Mutating a minibinder against a mobilization protein

The target was a mobilization protein, or possibly one domain of it. The site spanned several helices, which mix charged and hydrophobic side chains, and the loop near the C terminus.

Target sequence: MAAPTPEAIESARRKVQQAKARLQALEARAATLNRKADARRKIILGGLLLDAAMKDPAWESRLNDLMNRISRDQDRKAFEGWTFKGGPADA

Starting binder, a helical design of 71 residues: SLAATIRRSDARMRAAGVTRRDRQGLILGTLFEPEVEHPGGPTEQQLIEAVERDTETVLEIAADEAAAASQ

A model of the two together, with the target as the first chain:
Amino acid sequence: MAAPTPEAIESARRKVQQAKARLQALEARAATLNRKADARRKIILGGLLLDAAMKDPAWESRLNDLMNRISRDQDRKAFEGWTFKGGPADA
Amino acid sequence: SLAATIRRSDARMRAAGVTRRDRQGLILGTLFEPEVEHPGGPTEQQLIEAVERDTETVLEIAADEAAAASQ
Repeated sequence: MAAPTPEAIESARRKVQQAKARLQALEARAATLNRKADARRKIILGGLLLDAAMKDPAWESRLNDLMNRISRDQDRKAFEGWTFKGGPADA
Repeated sequence: SLAATIRRSDARMRAAGVTRRDRQGLILGTLFEPEVEHPGGPTEQQLIEAVERDTETVLEIAADEAAAASQ
């Protein structure tokens, strides 16, 4: 058996680098799909909460209690002019 | 500020064709993330970053859906 050539070592090193790049791409795609799924869940849940608050004063009160857990005046100012029935005040 | 961030997020999503219901849902859902990640409640900067991050994600989703529906 002949000793490994520099060319064979370089070829093997290149294959490892290519496999690492493919793994990184797969991991990035999986992370993206997970983030998109989380955003879709937030949209659905937030919309259901808004729908409930628009129909039911008890739900509106609970949602206001959750908003009051935003503990700083600056955070509360972010919702000035925004009602749970209308969202941000704009066109 | 958080207010400016929310208004910018809403405008960007509106321009991308996201319905008003979905924009309102995203903003509300983002602002009420579990306190477990932030035991004393989230800071204003953490909320700004969350809204910006979730907005970028929704814009990606909207772009994906537009490409899929381009028939």

All structures and effects on binding described here were computed by a structure prediction model, and none was measured. A script chose the binder mutations, and each step was built on and compared with the current lead, the best design up to then.

Step 1 was G29W/E33S. Binder G29 only grazed target K42 and G46, while E33 formed a salt bridge with K42. The pair was predicted to be harmful and was dropped. W29 packed against target K42, L45 and L49, but the bridge disappeared and binder Q24 left target L50. The bulky ring may have nudged the helix out of place.

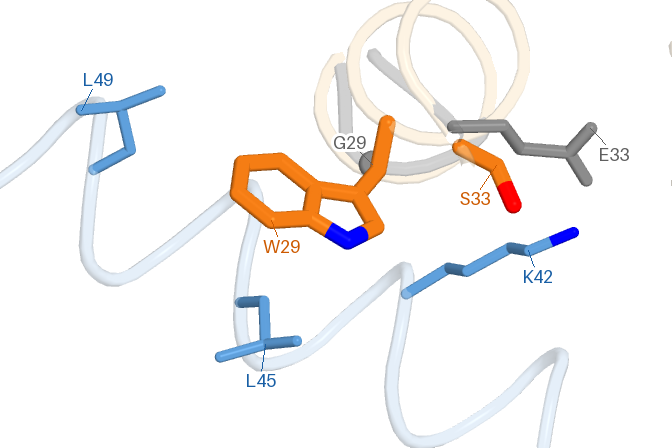
G29W/E33S near target K42, L45 and L49, with old side chains in gray, new ones in orange and target residues in blue. These views use one predicted model apiece and draw its polar contacts as dashes; the text follows the consensus of the predictions, so the two can differ.

Step 2 tried Q24Y/R53L. Binder Q24 rested on target L50, and R53 had no consistent partner. This variant scored below the lead. Y24 added packing on target W82 and T83 and a hydrogen bond to the W82 backbone, while L53 stayed unengaged, so the contacts did not explain the loss.

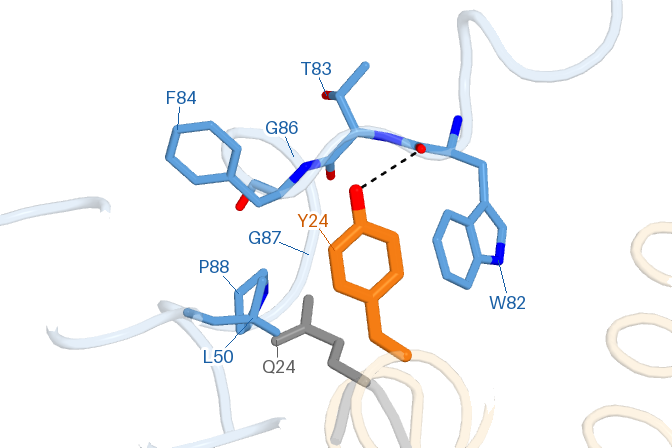
Q24Y beside target L50, W82 and T83.

Step 3, R53F/E65R, changed two binder residues that lacked steady target contacts. It was predicted to destabilize the complex severely, and no reliable binding mode emerged. The cause was unclear, though exposing an aromatic ring and reversing a charge could have disturbed the binder's third helix.

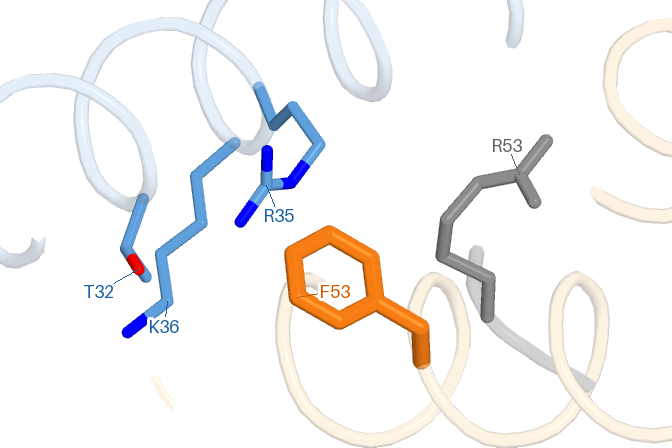
R53F with target T32, R35 and K36.

Step 4 was I6V/E65Q. Binder I6 lay against target F79, and E65 had no regular partner. The mutations were predicted to be harmless but brought no gain, so the lead stood. V6 still reached F79, which suggested that a slightly smaller hydrophobic group could do the same job.

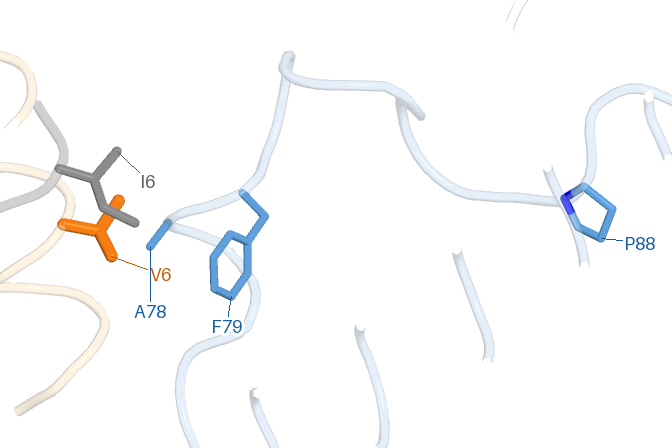
I6V near target A78 and F79.

Step 5 combined L2F/E33S. Binder L2 made no lasting contact, and E33 paired with target K42. The variant scored above the starting design and became the current lead. F2 settled against target I70, D75, A78 and F79, and binder E35 took over the salt bridge to K42. The ring probably covered a surface that leucine had missed, although neither mutation was tested alone.

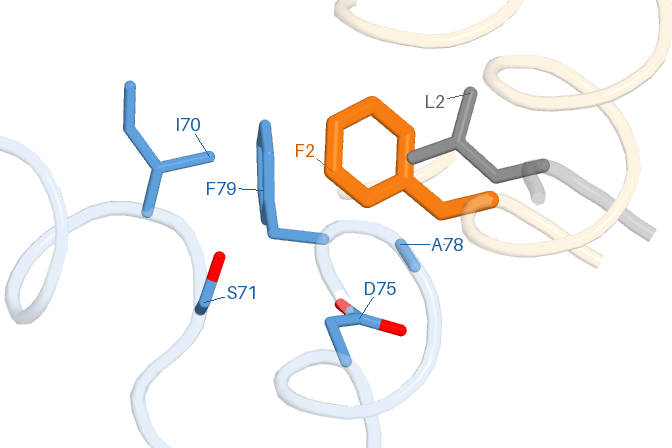
L2F among target I70, D75, A78 and F79.

Step 6 introduced I27N/L31Q/E44Q. Binder I27 brushed target F79 and W82, L31 packed on F79, and E44 sat near the similarly charged D75. Together these were expected to hurt badly, and the model could not place the binder with confidence. Putting polar amides against aromatic rings plausibly cost more than any relief of charge repulsion returned.

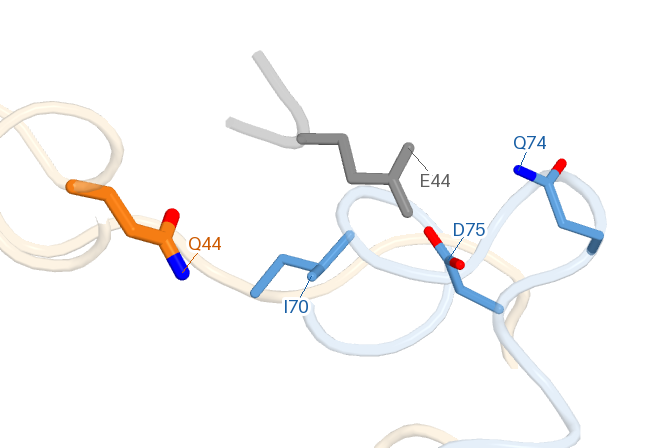
E44Q, overlaid on the earlier pose, near target I70, Q74 and D75.

In step 7, L28Y/E60H, binder L28 had been leaning on target L50 and W82, with E60 just reaching T32 and K36. The result scored level with the lead and was not kept. Y28 extended to target L63, M67 and F79 and hydrogen bonded to the W82 backbone, while H60 packed on K36. The pocket apparently had room for a ring, but the extra contacts gave no net predicted benefit.

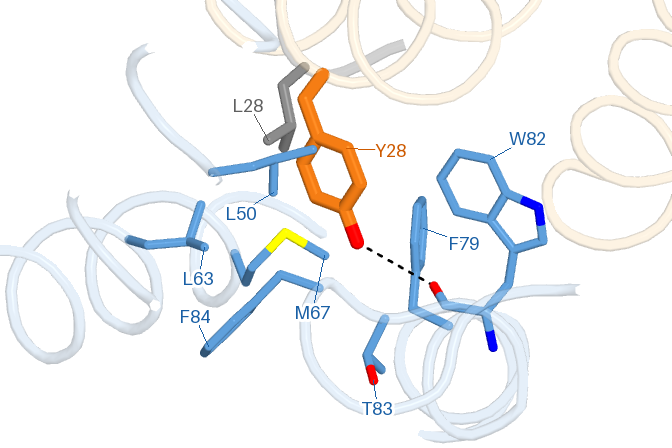
L28Y among target L50, L63, M67, F79 and W82.

Step 8 was G25A/E35L. Binder G25 skimmed the target helix around I43, G46 and G47, and E35 held the salt bridge to K42. The pair was predicted to stabilize the complex, and both mutations were carried forward. A25 packed on target I43 and G46. L35 lay against target L66, M67, R69 and I70, and its backbone hydrogen bonded to R69. A methyl group likely suited the shallow surface left by the target's glycines, while leucine could bury a greasy patch that suited glutamate poorly.

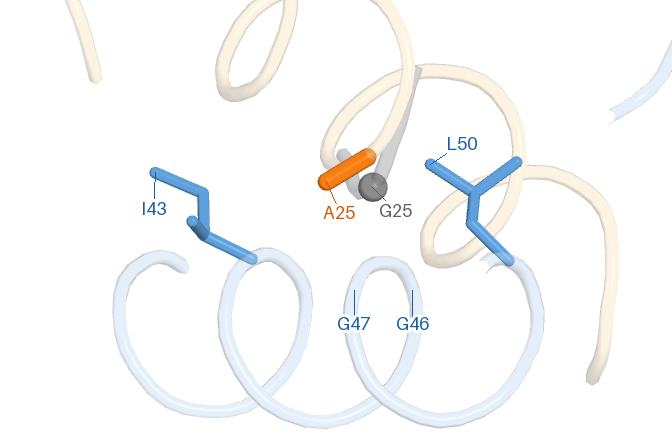
G25A facing target I43, G46, G47 and L50.

Step 9 applied F2L/T19S/A25G. Binder F2 covered target I70, D75 and F79, A25 sat on I43 and G46, and T19 had no steady contact. The combination was expected to hurt. L2 lost its hold and G25 made only glancing contact, consistent with the larger side chains having filled useful space, though their shares could not be separated.

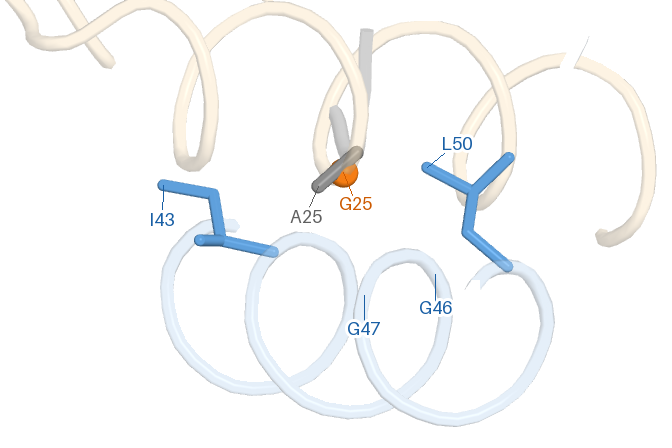
A25G opposite target I43, G46, G47 and L50.

Step 10 tested R14N/T30Q/L47W. Binder R14 was at the fringe of target D90 and A91, T30 grazed K42, and L47 packed on I70. The variant scored far below the lead and had no dependable pose. Tryptophan may have been too large beside target I70, but the other mutations could also have contributed.

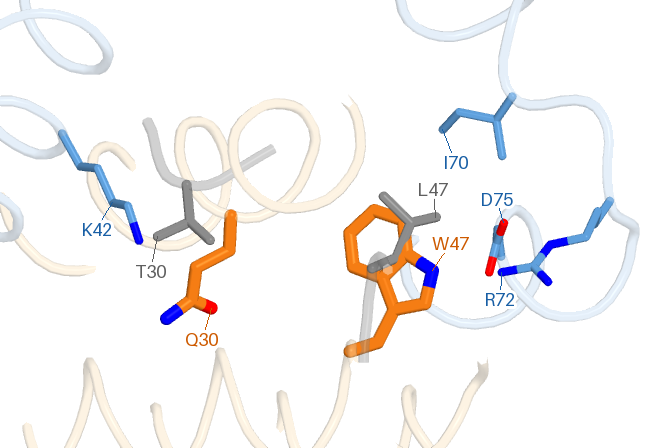
L47W/T30Q with target K42, I70, R72 and D75.

Step 11 was L28D/I61K. Binder L28 now nestled among target L49, L50 and F84, and I61 lay along K36 and R40. The pair was predicted to be very harmful, with no convincing complex. Both had a likely cost, since aspartate would bury a charge in a hydrophobic pocket and lysine would face positive target side chains.

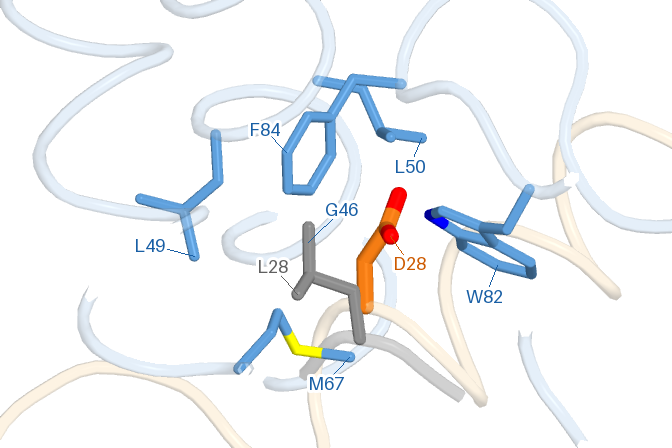
L28D, superimposed on the earlier pose, among target L49, L50, W82 and F84.

Step 12 made I6Q/V36D/P42V. Binder I6 touched target F79, V36 touched L66, and the loop residue P42 lightly met R69. This design scored below the lead. V42 found target I70, but Q6 left F79 and D36 had no stable partner. Trading hydrophobic contacts for polar groups probably outweighed the gain in the loop.

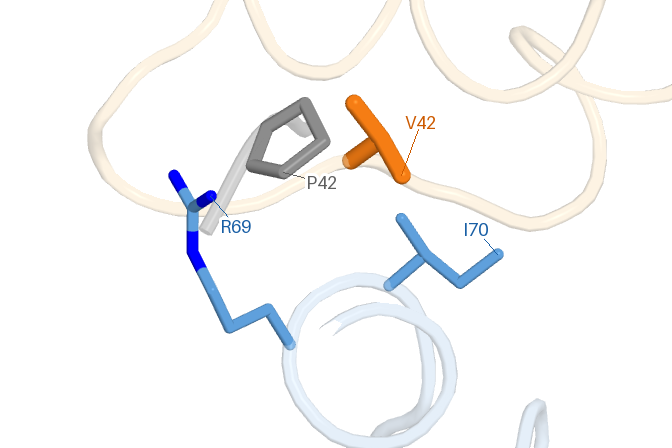
P42V next to target R69 and I70.

Step 13 was R20E/L35N. Binder R20 hydrogen bonded to the backbone of target G86, and L35 occupied the patch running from L66 to I70. The mutations were predicted to destabilize the complex. E20 lost contact, and N35 ended up loosely near target D38 and K42. Glutamate cannot donate arginine's hydrogen bond, and asparagine was presumably too polar for the patch.

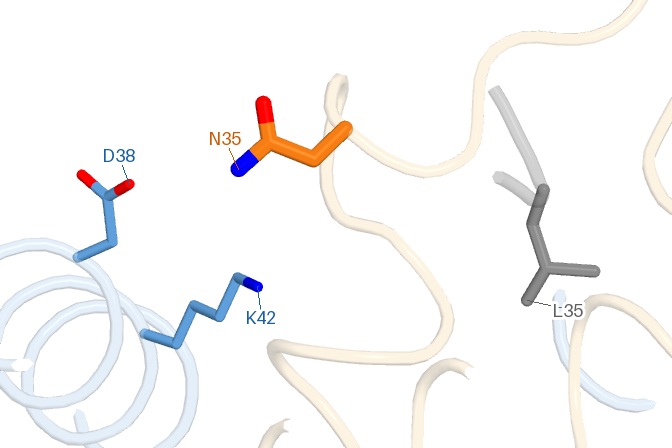
L35N near target D38 and K42, with the old binder overlaid on the new pose.

Step 14 brought F2N/D10R/L28I. Binder F2 packed on target I70, D75 and F79, D10 was close to the like charge of D90, and L28 contacted L49, L50 and F84. The set was predicted to be harmful. N2 and R10 made only faint contacts, and I28 shifted to target G46, L50 and W82. Losing the ring was a likely cause, though isoleucine's different branching may also have mattered.

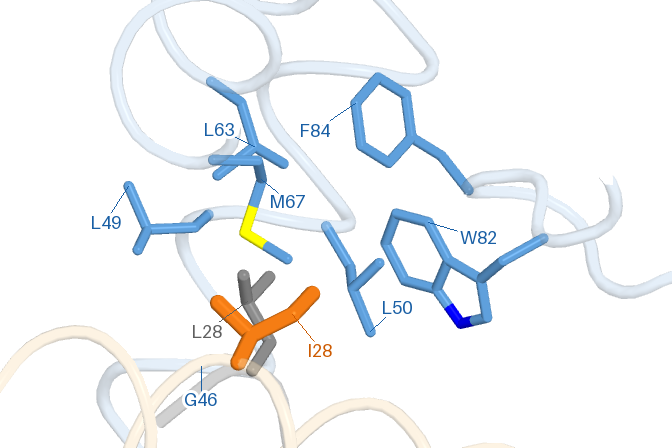
I28 replacing L28 among target G46, L49, L50, W82 and F84.

Step 15 paired L35F/E60R. Binder L35 sat on target L66, M67, R69 and I70, and E60 now formed a salt bridge with target R35. The variant scored far below the lead, and its placement was uncertain. Arginine would turn that attraction into repulsion, and phenylalanine may not have fitted the space leucine filled.

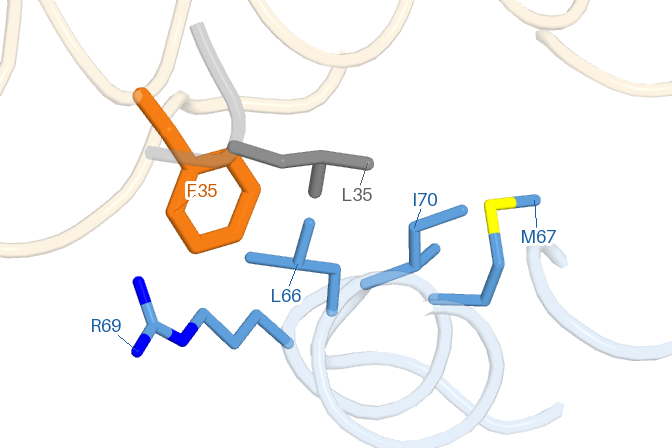
L35F, laid over the earlier pose, beside target L66, M67, R69 and I70.

Step 16 was A3L/L31F. Binder A3 packed against target A78, and L31 lightly touched F79. These were expected to hurt a great deal, and no trustworthy pose was found. Both enlarged side chains facing the same target helix, so crowding was a reasonable guess.

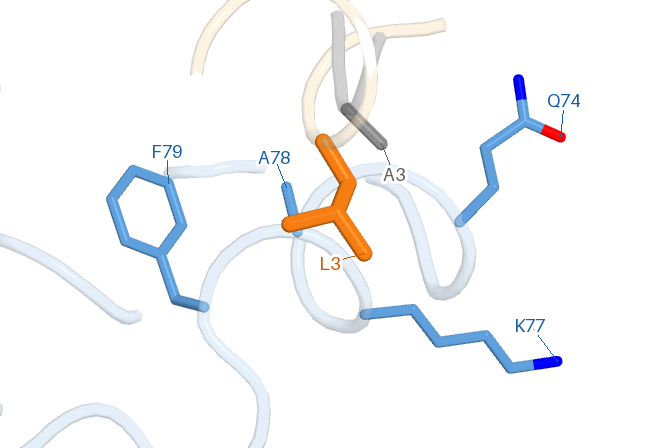
A3L, placed on the earlier pose, near target K77, A78 and F79.

Step 17 tried F2L/L35M, replacing the binder residues that lay on target I70, D75 and F79 and on the L66 to I70 patch, respectively. It was predicted to destabilize the complex strongly. L2 barely reached target I70, and M35 kept only I70 from its patch. Both replacements were hydrophobic, so shape appeared to matter too, and loosening neighboring anchors together may explain the size of the drop.

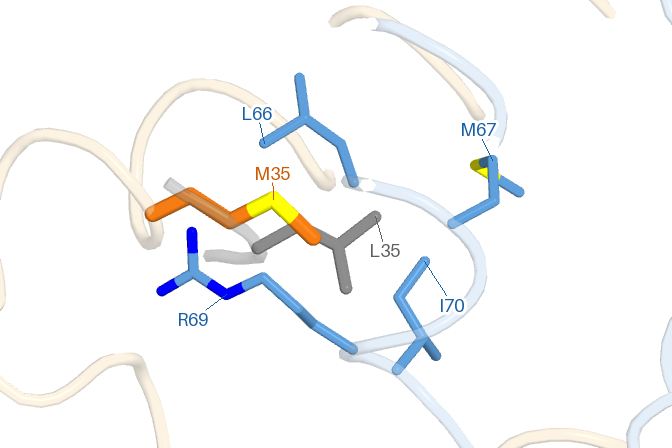
L35M alongside target L66, M67, R69 and I70.

Step 18 was F32M/S33V/E44S. Binder F32 packed on target L49 and L66, S33 had no steady partner, and E44 remained near the negative D75. The trio was predicted to be helpful and became the lead. M32 retained target L49, V33 brushed K42, and S44 hydrogen bonded to R72 and D75. Replacing a repulsion with hydrogen bonds was the most evident explanation, but it was not isolated.

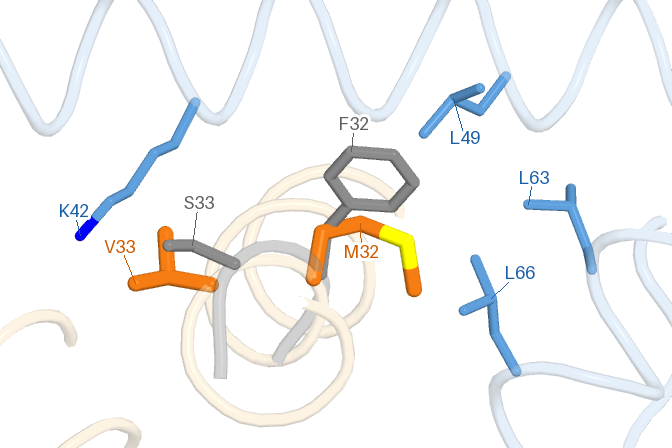
F32M/S33V with target K42, L49, L63 and L66.

That design was the best overall. It carried L2F/G25A/F32M/E33V/E35L/E44S, scored far above the start and had a confidently predicted interface.

Final binder sequence: SFAATIRRSDARMRAAGVTRRDRQALILGTLMVPLVEHPGGPTSQQLIEAVERDTETVLEIAADEAAAASQ

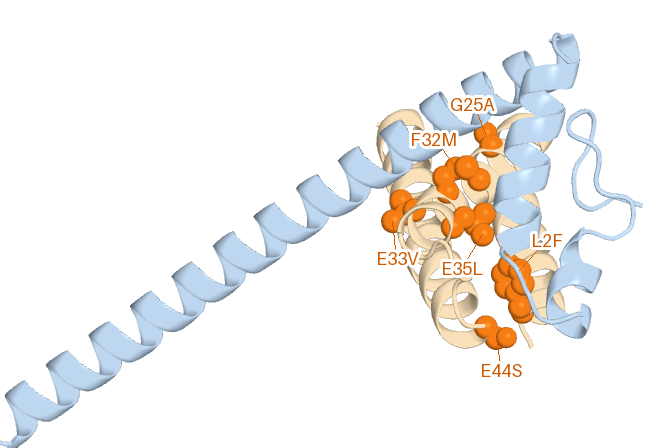
The final complex, with the target in pale blue, the binder in pale orange and the side chains that differ from the start as orange spheres.

Since the mutations came in groups, preferences at single positions remained inferences. The predictions favored a well-fitted hydrophobic center on the binder: phenylalanine at position 2 over target A78 and F79, alanine at 25 against I43 and G46, and leucine at 35 on L66, M67 and I70. Binder position 28 suited leucine or tyrosine beside target L50, and position 6 suited isoleucine or valine. The best design also kept nonpolar residues at binder positions 31, 32, 47 and 61.

Around that center, the predictions favored polar partners. Binder D54, E60 and D64 paired with target K42, R35 and K36, binder R21 and R23 paired with target D51 and D90, and binder R20 and Q24 bonded to the backbone of the target's C-terminal loop. A small neutral donor at binder 44 suited target D75. The changes to avoid, as modelled, were polar or charged groups on the hydrophobic patches, positive charges facing target R35, K36 and R40, and extra bulk at binder positions 3, 29, 31, 35 and 47.